User: My target is a bacterial cysteine-rich domain-containing protein, and my binder is a nanobody, each numbered sequentially along its chain.

Target: MHPLIDKQTVKLIRQTGATFANAPDRKEILEQHGLPCDQKAENVIVTGCQILPAMPRVLQALAWVFDRAGFSYTFLSEEYCCGNNLYRPAIKAKDQEALAECQDLSKAFVEQNINKARQLGASRLVIFCSPCYPIYKHAFPDENIVFYPTAIEECLPSLERDMDIDYYAGCYRLHKKFAPVPMDLKGVSKCFSKIKGLGVHSISAPQCCYKPEGAAHMMNSVQTRTMVHVCTGCYFQALMNAPKDEKEPLNILMLPEFIDNILQEAKS

Starting nanobody: QVQLVESGGALVQPGGSLRLSCAASGFTFGFWESRWYRQAPGKEREWVAGMNPFTGSTSYEDSVKGRFTISRDDARNTVYLQMNSLKPEDTAVYYCNVIGDFDYWGQGTQVTVSS

A model of the two together, with the target as the first chain:
């Protein structure tokens, strides 16, 4: 194995599907939150490693959006991480041999999830984990794989809401650094376009939000009281860097939470 | 700027104890697994211990199980490695790291176990 590749992380993904030891029981979390798992469905939702144990309510919001539309979906009780965390040393070193080996490892990992989806009769994978999307598309270009805002857009009626939001467009992880495949962000703009009266201030991401300068840029660019994220990592960084002790705290949401809020208000 | 600063390394006799610290600035350990690695002279860096960010559950390399304990103080943004019953084979430079950012390494802290 190339020296730039973290052997411990590869071992953990092979043993548990996650990048950390003693990973929480995915099935238990899914059931506790009323999320369907391992059901026959047209769409399998690939969550990634972090969002389900950290913020399962984000996935509940996604599920509520899907349920309102009669969208056929399931989660997996056993899901293998795409291995995106293995790539950082290779990307930083600009080492193409190490990068190619990371991509080969990822192909083996994500094939497990694709095989499970086929066994459940699914015709499509819906990728929630944003750095996973280019990895899946590169490894299996002929499979029906979409980024999750596309699935949300398919579930949306025409809506109306007079409000302004900040949309954080994402960091370098939403771009071609993992594989020569562009991120599919059309679904994001299509979701917003279905909401008449919505003003969207897009915040660019010239640097990774995990760097202090990137986090500062993200937070200093806010113009409204609502910030919408598509990437789990960017969402976590916004939560961790949000000003504390504010009388009116910034409302930081993942896209499913924002959409669910709009849909709930339209019913009333 | 992101910094990880390891401290607490020393020369100790076999059977002794040390507590290593890793202070982070520029990010928080929050949602990420904290890990300790070590590198002995002429060897590759090896994983020693990790802590699950969600449950606090710990894991260890076989040779240190029962002797080493990883812990975290979120208020101080600091990770610790308590090392007991030290052996000469524990001699190494010890580094802390977080999962998913393999390139943020400090200079490490030297632990030497010798009579």
């Amino acid at each position: 194995m190339h020296p730039l590749i973290d052997k411990q992380t590869v071992k953990l993904i092979r043993q548990t599907g996650a990048t950390f030891a003693n990973a929480p029981d995915r099935k238990e979390i899914l059931e506790q939150h009323g999320l369907p798992c391992d059901q026959k469905a047209e769409n399998v939702i690939v969550t990634g490693c972090q969002i389900l144990p950290a913020m399962p309510r984000v996935l509940q919001a996604l599920a509520w959006v899907f349920d309102r539309a009669g969208f056929s979906y399931t989660f997996l009780s056993e899901e293998y991480c795409c291995g995106n965390n293995l790539y950082r040393p290779a990307i930083k070193a600009k080492d193409q041999e190490a990068l190619a080996e990371c991509q080969d490892l990822s192909k083996a990992f994500v094939e497990q999830n694709i095989n499970k989806a086929r066994q459940l009769g699914a015709s499509r994978l819906v990728i929630f984990c944003s750095p996973c999307y280019p990895i899946y598309k590169h490894a299996f270009p002929d499979e029906n794989i979409v980024f999750y805002p596309t699935a949300i857009e398919e579930c949306l009626p025409s809506l109306e809401r007079d409000m302004d939001i900040d949309y954080y467009a994402g960091c370098y992880r939403l771009h071609k650094k993992f594989a020569p495949v562009p991120m599919d962000l059309k679904g994001v703009s299509k979701c917003f376009s279905k909401i008449k009266g919505l003003g969207v201030h897009s915040i660019s991401a010239p640097q990774c939000c995990y760097k202090p300068e990137g986090a500062a840029h993200m937070m200093n660019s806010v113009q409204t009281r609502t910030m919408v994220h598509v990437c789990t990592g960017c969402y976590f960084q916004a939560l961790m860097n949000a000003p504390k002790d504010e009388k009116e705290p910034l409302n930081i949401l993942m896209l499913p939470e924002f959409i669910d809020n709009i849909l709930q208000e339209a019913k009333s | 700027q992101v910094q990880l600063v390891e401290s607490g390394g020393a020369l100790v006799q076999p059977g002794g104890s040390l507590r290593l610290s890793c202070a982070a600035s520029g990010f928080t350990f929050g949602f990420w697994e904290s890990r300790w690695y070590r590198q002995a002279p002429g060897k590759e860096r090896e994983w020693v211990a990790g802590m699950n960010p969600f449950t606090g559950s710990t894991s260890y390399e076989d040779s240190v199980k029962g002797r080493f304990t990883i812990s975290r103080d979120d208020a101080r943004n600091t990770v610790y490695l308590q090392m007991n019953s030290l052996k000469p084979e524990d001699t190494a430079v010890y580094y802390c790291n977080v999962i998913g950012d393999f390139d943020y390494w400090g200079q490490g802290t030297q632990v030497t176990v010798s009579s």

How does this design sit?

Expert: Every structure and binding change here is a computed prediction, not an observation. In the nanobody's first binding loop, CDR1, Phe31 and Trp32 cover a largely hydrophobic target patch, while Arg35 pairs with target Asp6. CDR2 lies against target Phe20, Ala21 and Asn22, and CDR3 reaches target Pro89. Framework residues Tyr37, Glu44 and Trp47 meet target Asp6, Lys7 and Gln8, respectively. This design is our first baseline.

User: T55R replaces a CDR2 threonine that grazes target Pro24. I need a binder at least as good as the baseline. Does this mutant clear that bar?

Expert: No, it is predicted to fall far short. No reliable bound arrangement emerges, so the cause is uncertain. A long, positive arginine may fit poorly where a small side chain sits comfortably.

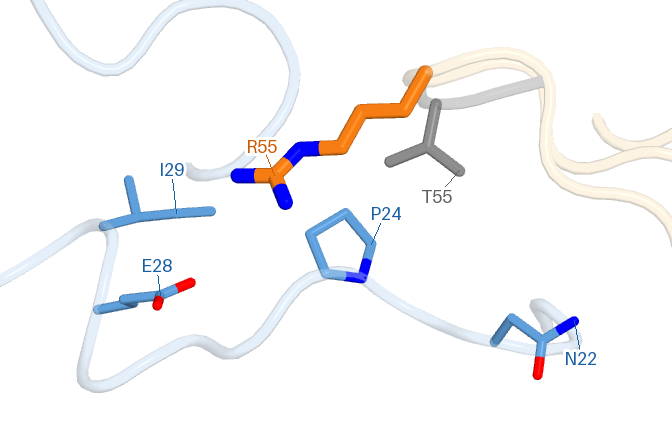
T55R is shown near target Asn22, Pro24, Glu28 and Ile29, with the old side chain gray, the new one orange and target residues blue. Throughout, dashed lines are the polar contacts of just the one model drawn; some don't hold up in repeat predictions, and the text doesn't count them.

User: In CDR1, Phe31 rests against target Ala54, Phe236 and Met240, Trp32 against target Gln50 and Tyr210, and Glu33 against target Phe20. Do F31I, W32M and E33I together make the binder stickier?

Expert: No, it is predicted to be much less sticky. Its position on the target becomes uncertain. Losing broad aromatic surfaces plausibly spoils the packing, but the glutamate goes too, so no single change can be blamed.

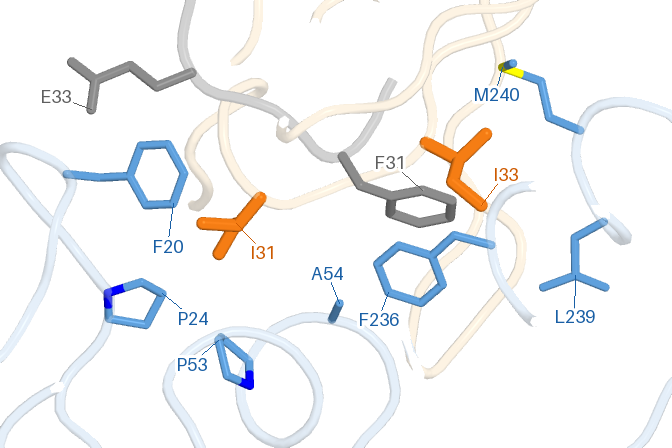
F31I and E33I are shown with target Phe20, Ala54, Phe236 and Met240.

User: E33D shortens the side chain on target Phe20, T55E alters the one beside target Pro24, and G100S replaces a CDR3 glycine skimming target Asn85 and Arg88. Good idea or bad idea for binding?

Expert: Bad idea; predicted binding drops sharply, and the new contacts cannot be trusted. Aspartate may be too short at position 33, or position 55 may tolerate neither charge, but the effects are inseparable here.

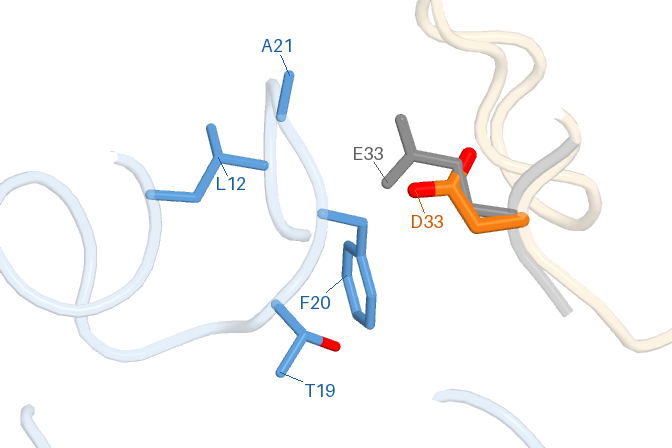
E33D is shown near target Leu12, Thr19, Phe20 and Ala21, with the mutant laid onto the baseline's pose.

User: In CDR3, Asp103 leans on target Pro89 and Tyr104 brushes target Lys211. Would one anticipate weaker binding with D103E and Y104W?

Expert: Yes, weaker binding is predicted. Both changes enlarge a side chain while keeping its character, but without a dependable placement, the contacts offer no explanation.

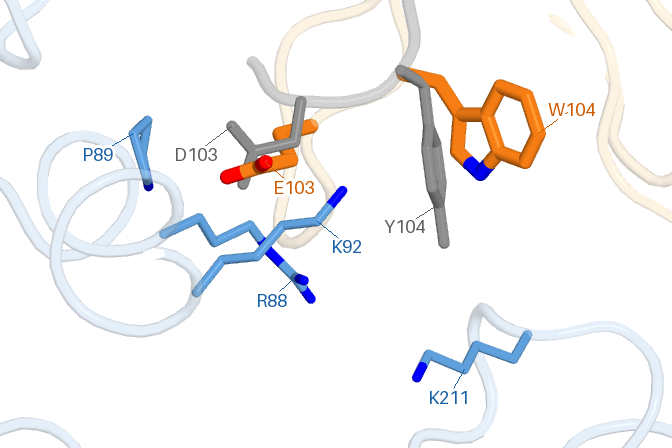
D103E and Y104W are overlaid on the baseline's pose beside target Arg88, Pro89, Lys92 and Lys211.

User: Asn52 in CDR2 touches target Phe20 and hydrogen-bonds to the backbone of target Ala21 and Asn22. Is N52F an upgrade or a downgrade?

Expert: A large predicted downgrade, with no convincing bound structure. Phenylalanine lacks the amide that makes those hydrogen bonds, and its ring probably crowds the target backbone.

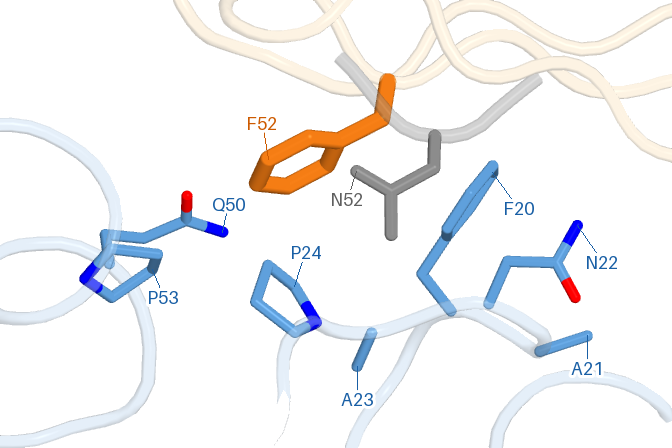
N52F is shown beside target Phe20, Ala21 and Asn22.

User: In CDR3, Gly100 just reaches target Asn85 and Arg88, while Phe102 has no consistent partner. Is the mutant with G100A and F102Q at least as good as the baseline?

Expert: No, its computed binding falls well short, and where it sits is unclear. Position 102 may need a hydrophobic side chain, though the old contacts do not explain the loss. The starting design remains the baseline.

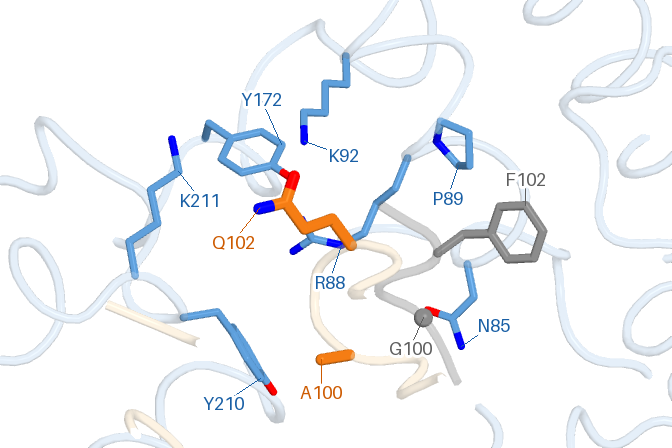
G100A and F102Q are laid onto the baseline's pose near target Asn85, Arg88, Pro89 and Tyr210.

User: Take G100A, D103E and Y104W together. Gly100 lightly touches target Asn85 and Arg88, Asp103 sits on target Pro89, and Tyr104 grazes target Lys211. Does this combination make the binder stickier?

Expert: Yes, it is predicted to be stickier, and it becomes the baseline. Glu103 lies against target Arg88 and Lys92, positive neighbors that should suit an acid. Ala100 only brushes target Arg88, and Trp104 has no lasting contact.

D103E and Y104W fare worse without G100A, so alanine makes the difference in this combination, perhaps by restricting the loop's flexibility. It brings no such rescue alongside F102Q.

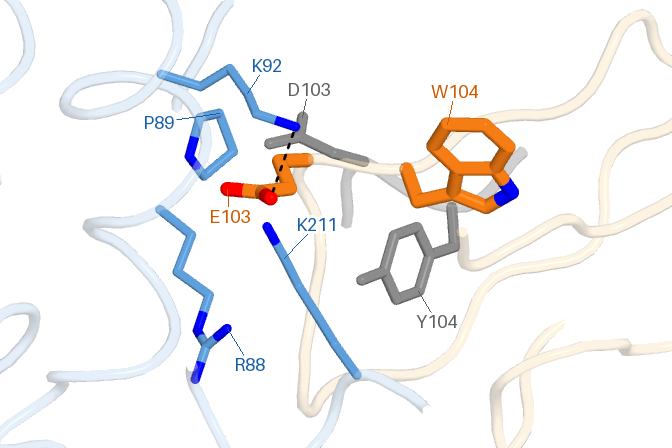
D103E and Y104W are shown with target Arg88, Pro89, Lys92 and Lys211.

User: In this baseline, Phe102 of CDR3 rests on target Asp6 and Pro89. F102L: good idea or bad idea?

Expert: Good idea; predicted affinity rises, and the change is carried forward. Leu102 keeps the same partners, so the contacts alone do not explain the gain. A smaller side chain that stays hydrophobic may fit between them more easily.

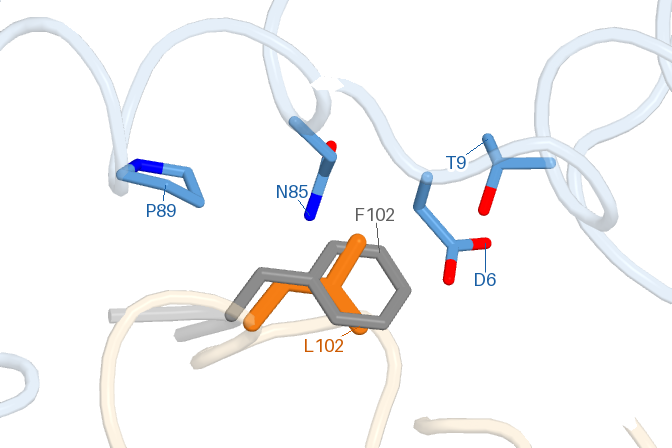
F102L is shown among target Asp6, Thr9, Asn85 and Pro89.

User: Phe27 in CDR1 skims target Tyr210, and Ser59 in CDR2 skims target Ala21 and Asn22. Ile99 in CDR3 contacts target Thr9, Thr19 and Asn85, its backbone hydrogen-bonding to the last. Would one expect F27W, S59G and I99L together to weaken binding?

Expert: Yes, weaker binding is expected, so the baseline stays. Trp27 and Gly59 keep their marginal contacts, but Leu99 loses target Thr9 and the hydrogen bond to Asn85. Elsewhere, binder Phe31 leaves target Ala54, and binder Asn52 loses its bonds to the target backbone. The changes seem to shift the wider interface, though none is isolated as the cause.

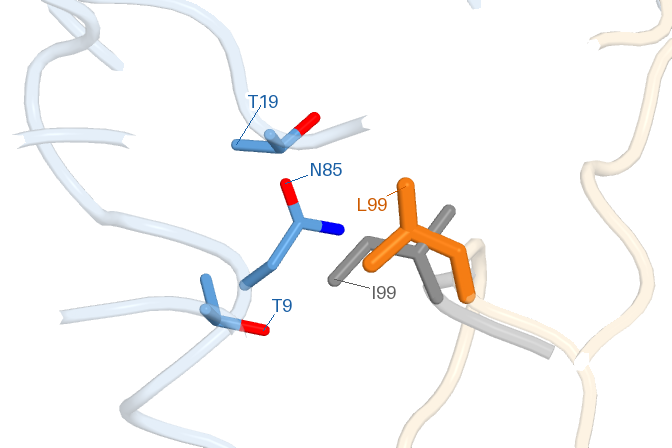
I99L is shown with target Thr9, Thr19 and Asn85.

User: Ser57 in CDR2 lies against target Asn22 and hydrogen-bonds to it. Is S57G an upgrade or a downgrade?

Expert: Neither; the prediction is a sideways move, and the baseline keeps serine. Gly57 loses the bond and hardly reaches target Asn22. That bond probably adds little, as often happens when water can satisfy the same groups.

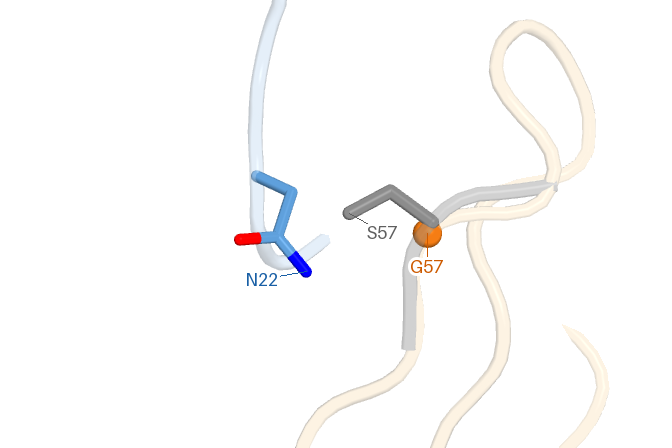
S57G is shown beside target Asn22.

User: Glu33 in CDR1 contacts target Phe20 and now hydrogen-bonds to the backbone of target Ala21. Does E33S at least match the baseline?

Expert: No, predicted binding is far weaker, with no trustworthy placement. Serine is probably too short to supply either interaction. The earlier mutants containing E33I and E33D fit a need for glutamate, and this one isolates the position.

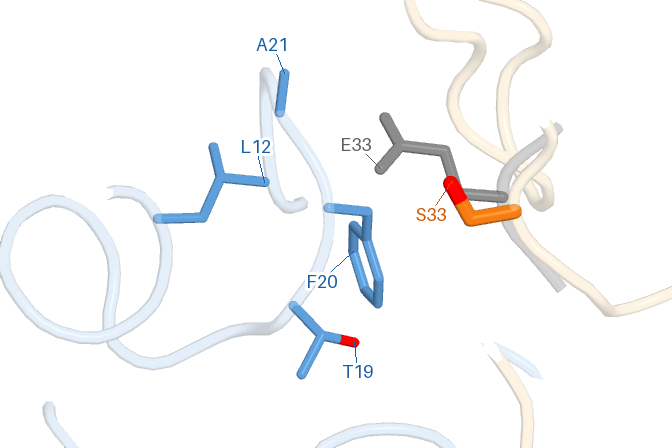
E33S is shown near target Leu12, Thr19, Phe20 and Ala21.

User: Arg35 in CDR1 forms a salt bridge with target Asp6 and hydrogen-bonds to target Thr9 and the backbone of target Thr19. Does R35Y make the binder stickier?

Expert: No, it is modelled as far less sticky and finds no clear seat on the target. Tyrosine has neither arginine's positive charge nor its fan of hydrogen-bond donors, so that polar network likely comes apart.

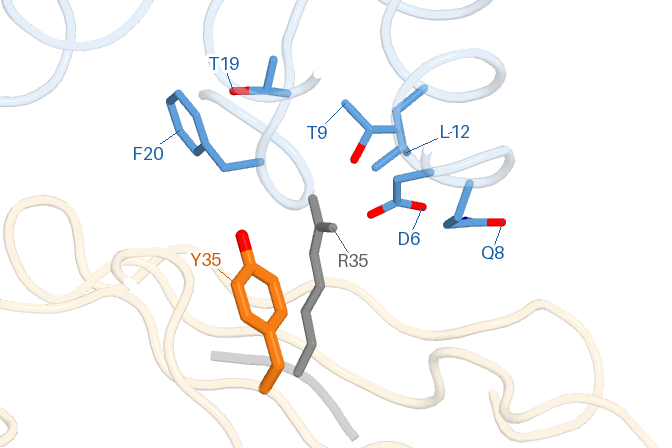
R35Y is shown with target Asp6, Thr9 and Thr19.

User: In CDR3, Asp101 grazes target Arg88, while Glu103 rests against target Arg88 and Lys92. D101T with E103D: good idea or bad idea?

Expert: Good idea; predicted affinity rises greatly, and both changes join the baseline. Thr101 has no consistent target partner. The restored Asp103 keeps glutamate's contacts and adds a hydrogen bond from its own backbone to target Lys92.

Hydrogen bonds also appear in CDR1, linking the Gly26 backbone to target Gln237, the Phe31 backbone to target Gln50, and Trp32 to target Tyr210. Binder Ile99 gives up target Thr9 and its bond to target Asn85. This suggests the nanobody settles differently as a whole, but neither change can take sole credit.

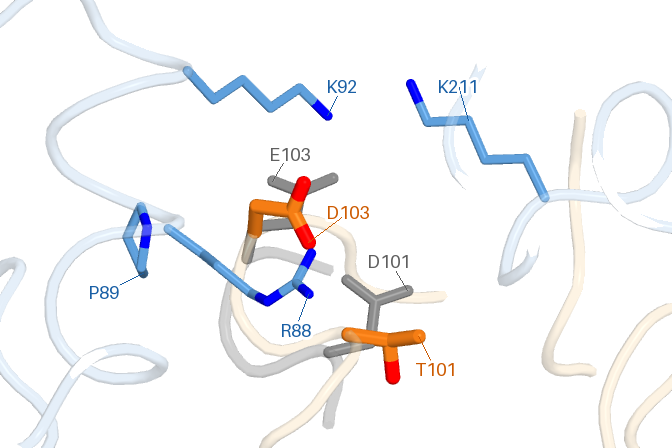
D101T and E103D are shown near target Arg88, Pro89, Lys92 and Lys211.

User: In CDR2, binder Pro53 touches target Phe20, and binder Phe54 touches target Phe20, Pro53 and Ala54. Binder Asp103 holds target Arg88 and Lys92 as just described. Would one anticipate weaker binding from P53L, F54Q and D103S together?

Expert: Yes, much weaker binding is predicted, and the baseline stands. The bound arrangement is unresolved. The mutant gives up a rigid proline, an aromatic ring on a hydrophobic patch and an acid beside positive residues, any of which could matter.

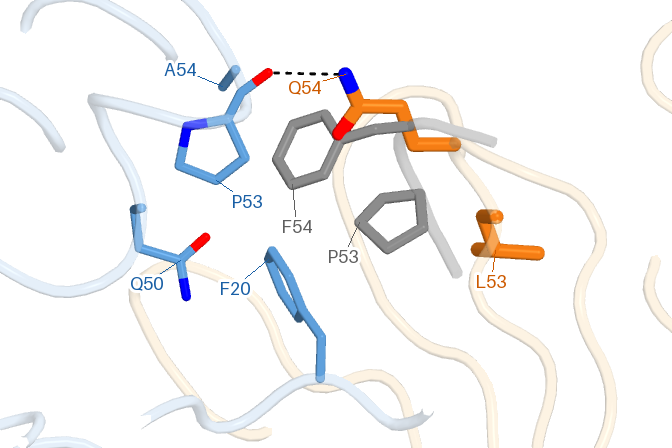
Binder changes P53L and F54Q are shown with target Phe20, Gln50, Pro53 and Ala54.

User: Which design comes out best overall?

Expert: The current baseline, which is predicted to bind far better than the start and has a confidently modelled interface. It carries G100A, D101T, F102L and Y104W, all in CDR3, with position 103 back at aspartate.

Final nanobody: QVQLVESGGALVQPGGSLRLSCAASGFTFGFWESRWYRQAPGKEREWVAGMNPFTGSTSYEDSVKGRFTISRDDARNTVYLQMNSLKPEDTAVYYCNVIATLDWWGQGTQVTVSS

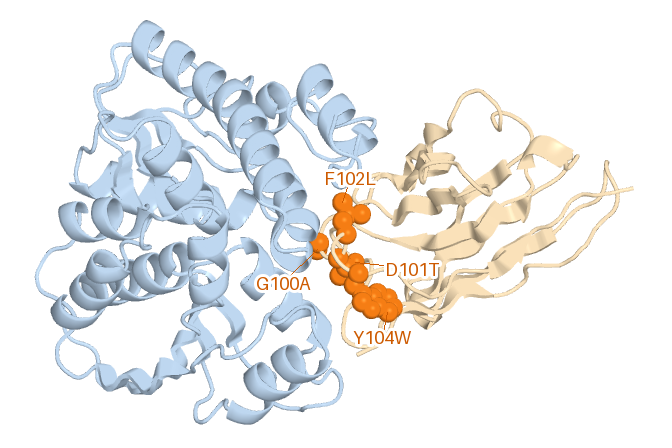
The whole final complex is shown with the target pale blue, the binder pale orange and the side chains that differ from the start as orange spheres.

User: What does this target want from a binder?

Expert: The predictions most clearly favor keeping the binder's polar anchors: a long acid at Glu33 reaching target Ala21, a positive donor at Arg35 facing target Asp6, and a small amide at Asn52 against the target backbone. They also favor aromatics at binder positions 31, 32 and 54, though that evidence comes from combined changes.

In CDR3, they favor alanine at 100, leucine at 102 against target Pro89, and aspartate at 103 beside target Arg88 and Lys92. Thr101 and Trp104 accompany these without showing an independent benefit, and the side chain of CDR2's Ser57 looks dispensable.

They argue against shortening the anchors or swapping them for rings, against arginine at binder position 55, and more tentatively against glutamine at 54 or 102. CDR3 changes are best judged together, since the same change can appear in both a predicted loss and a predicted gain.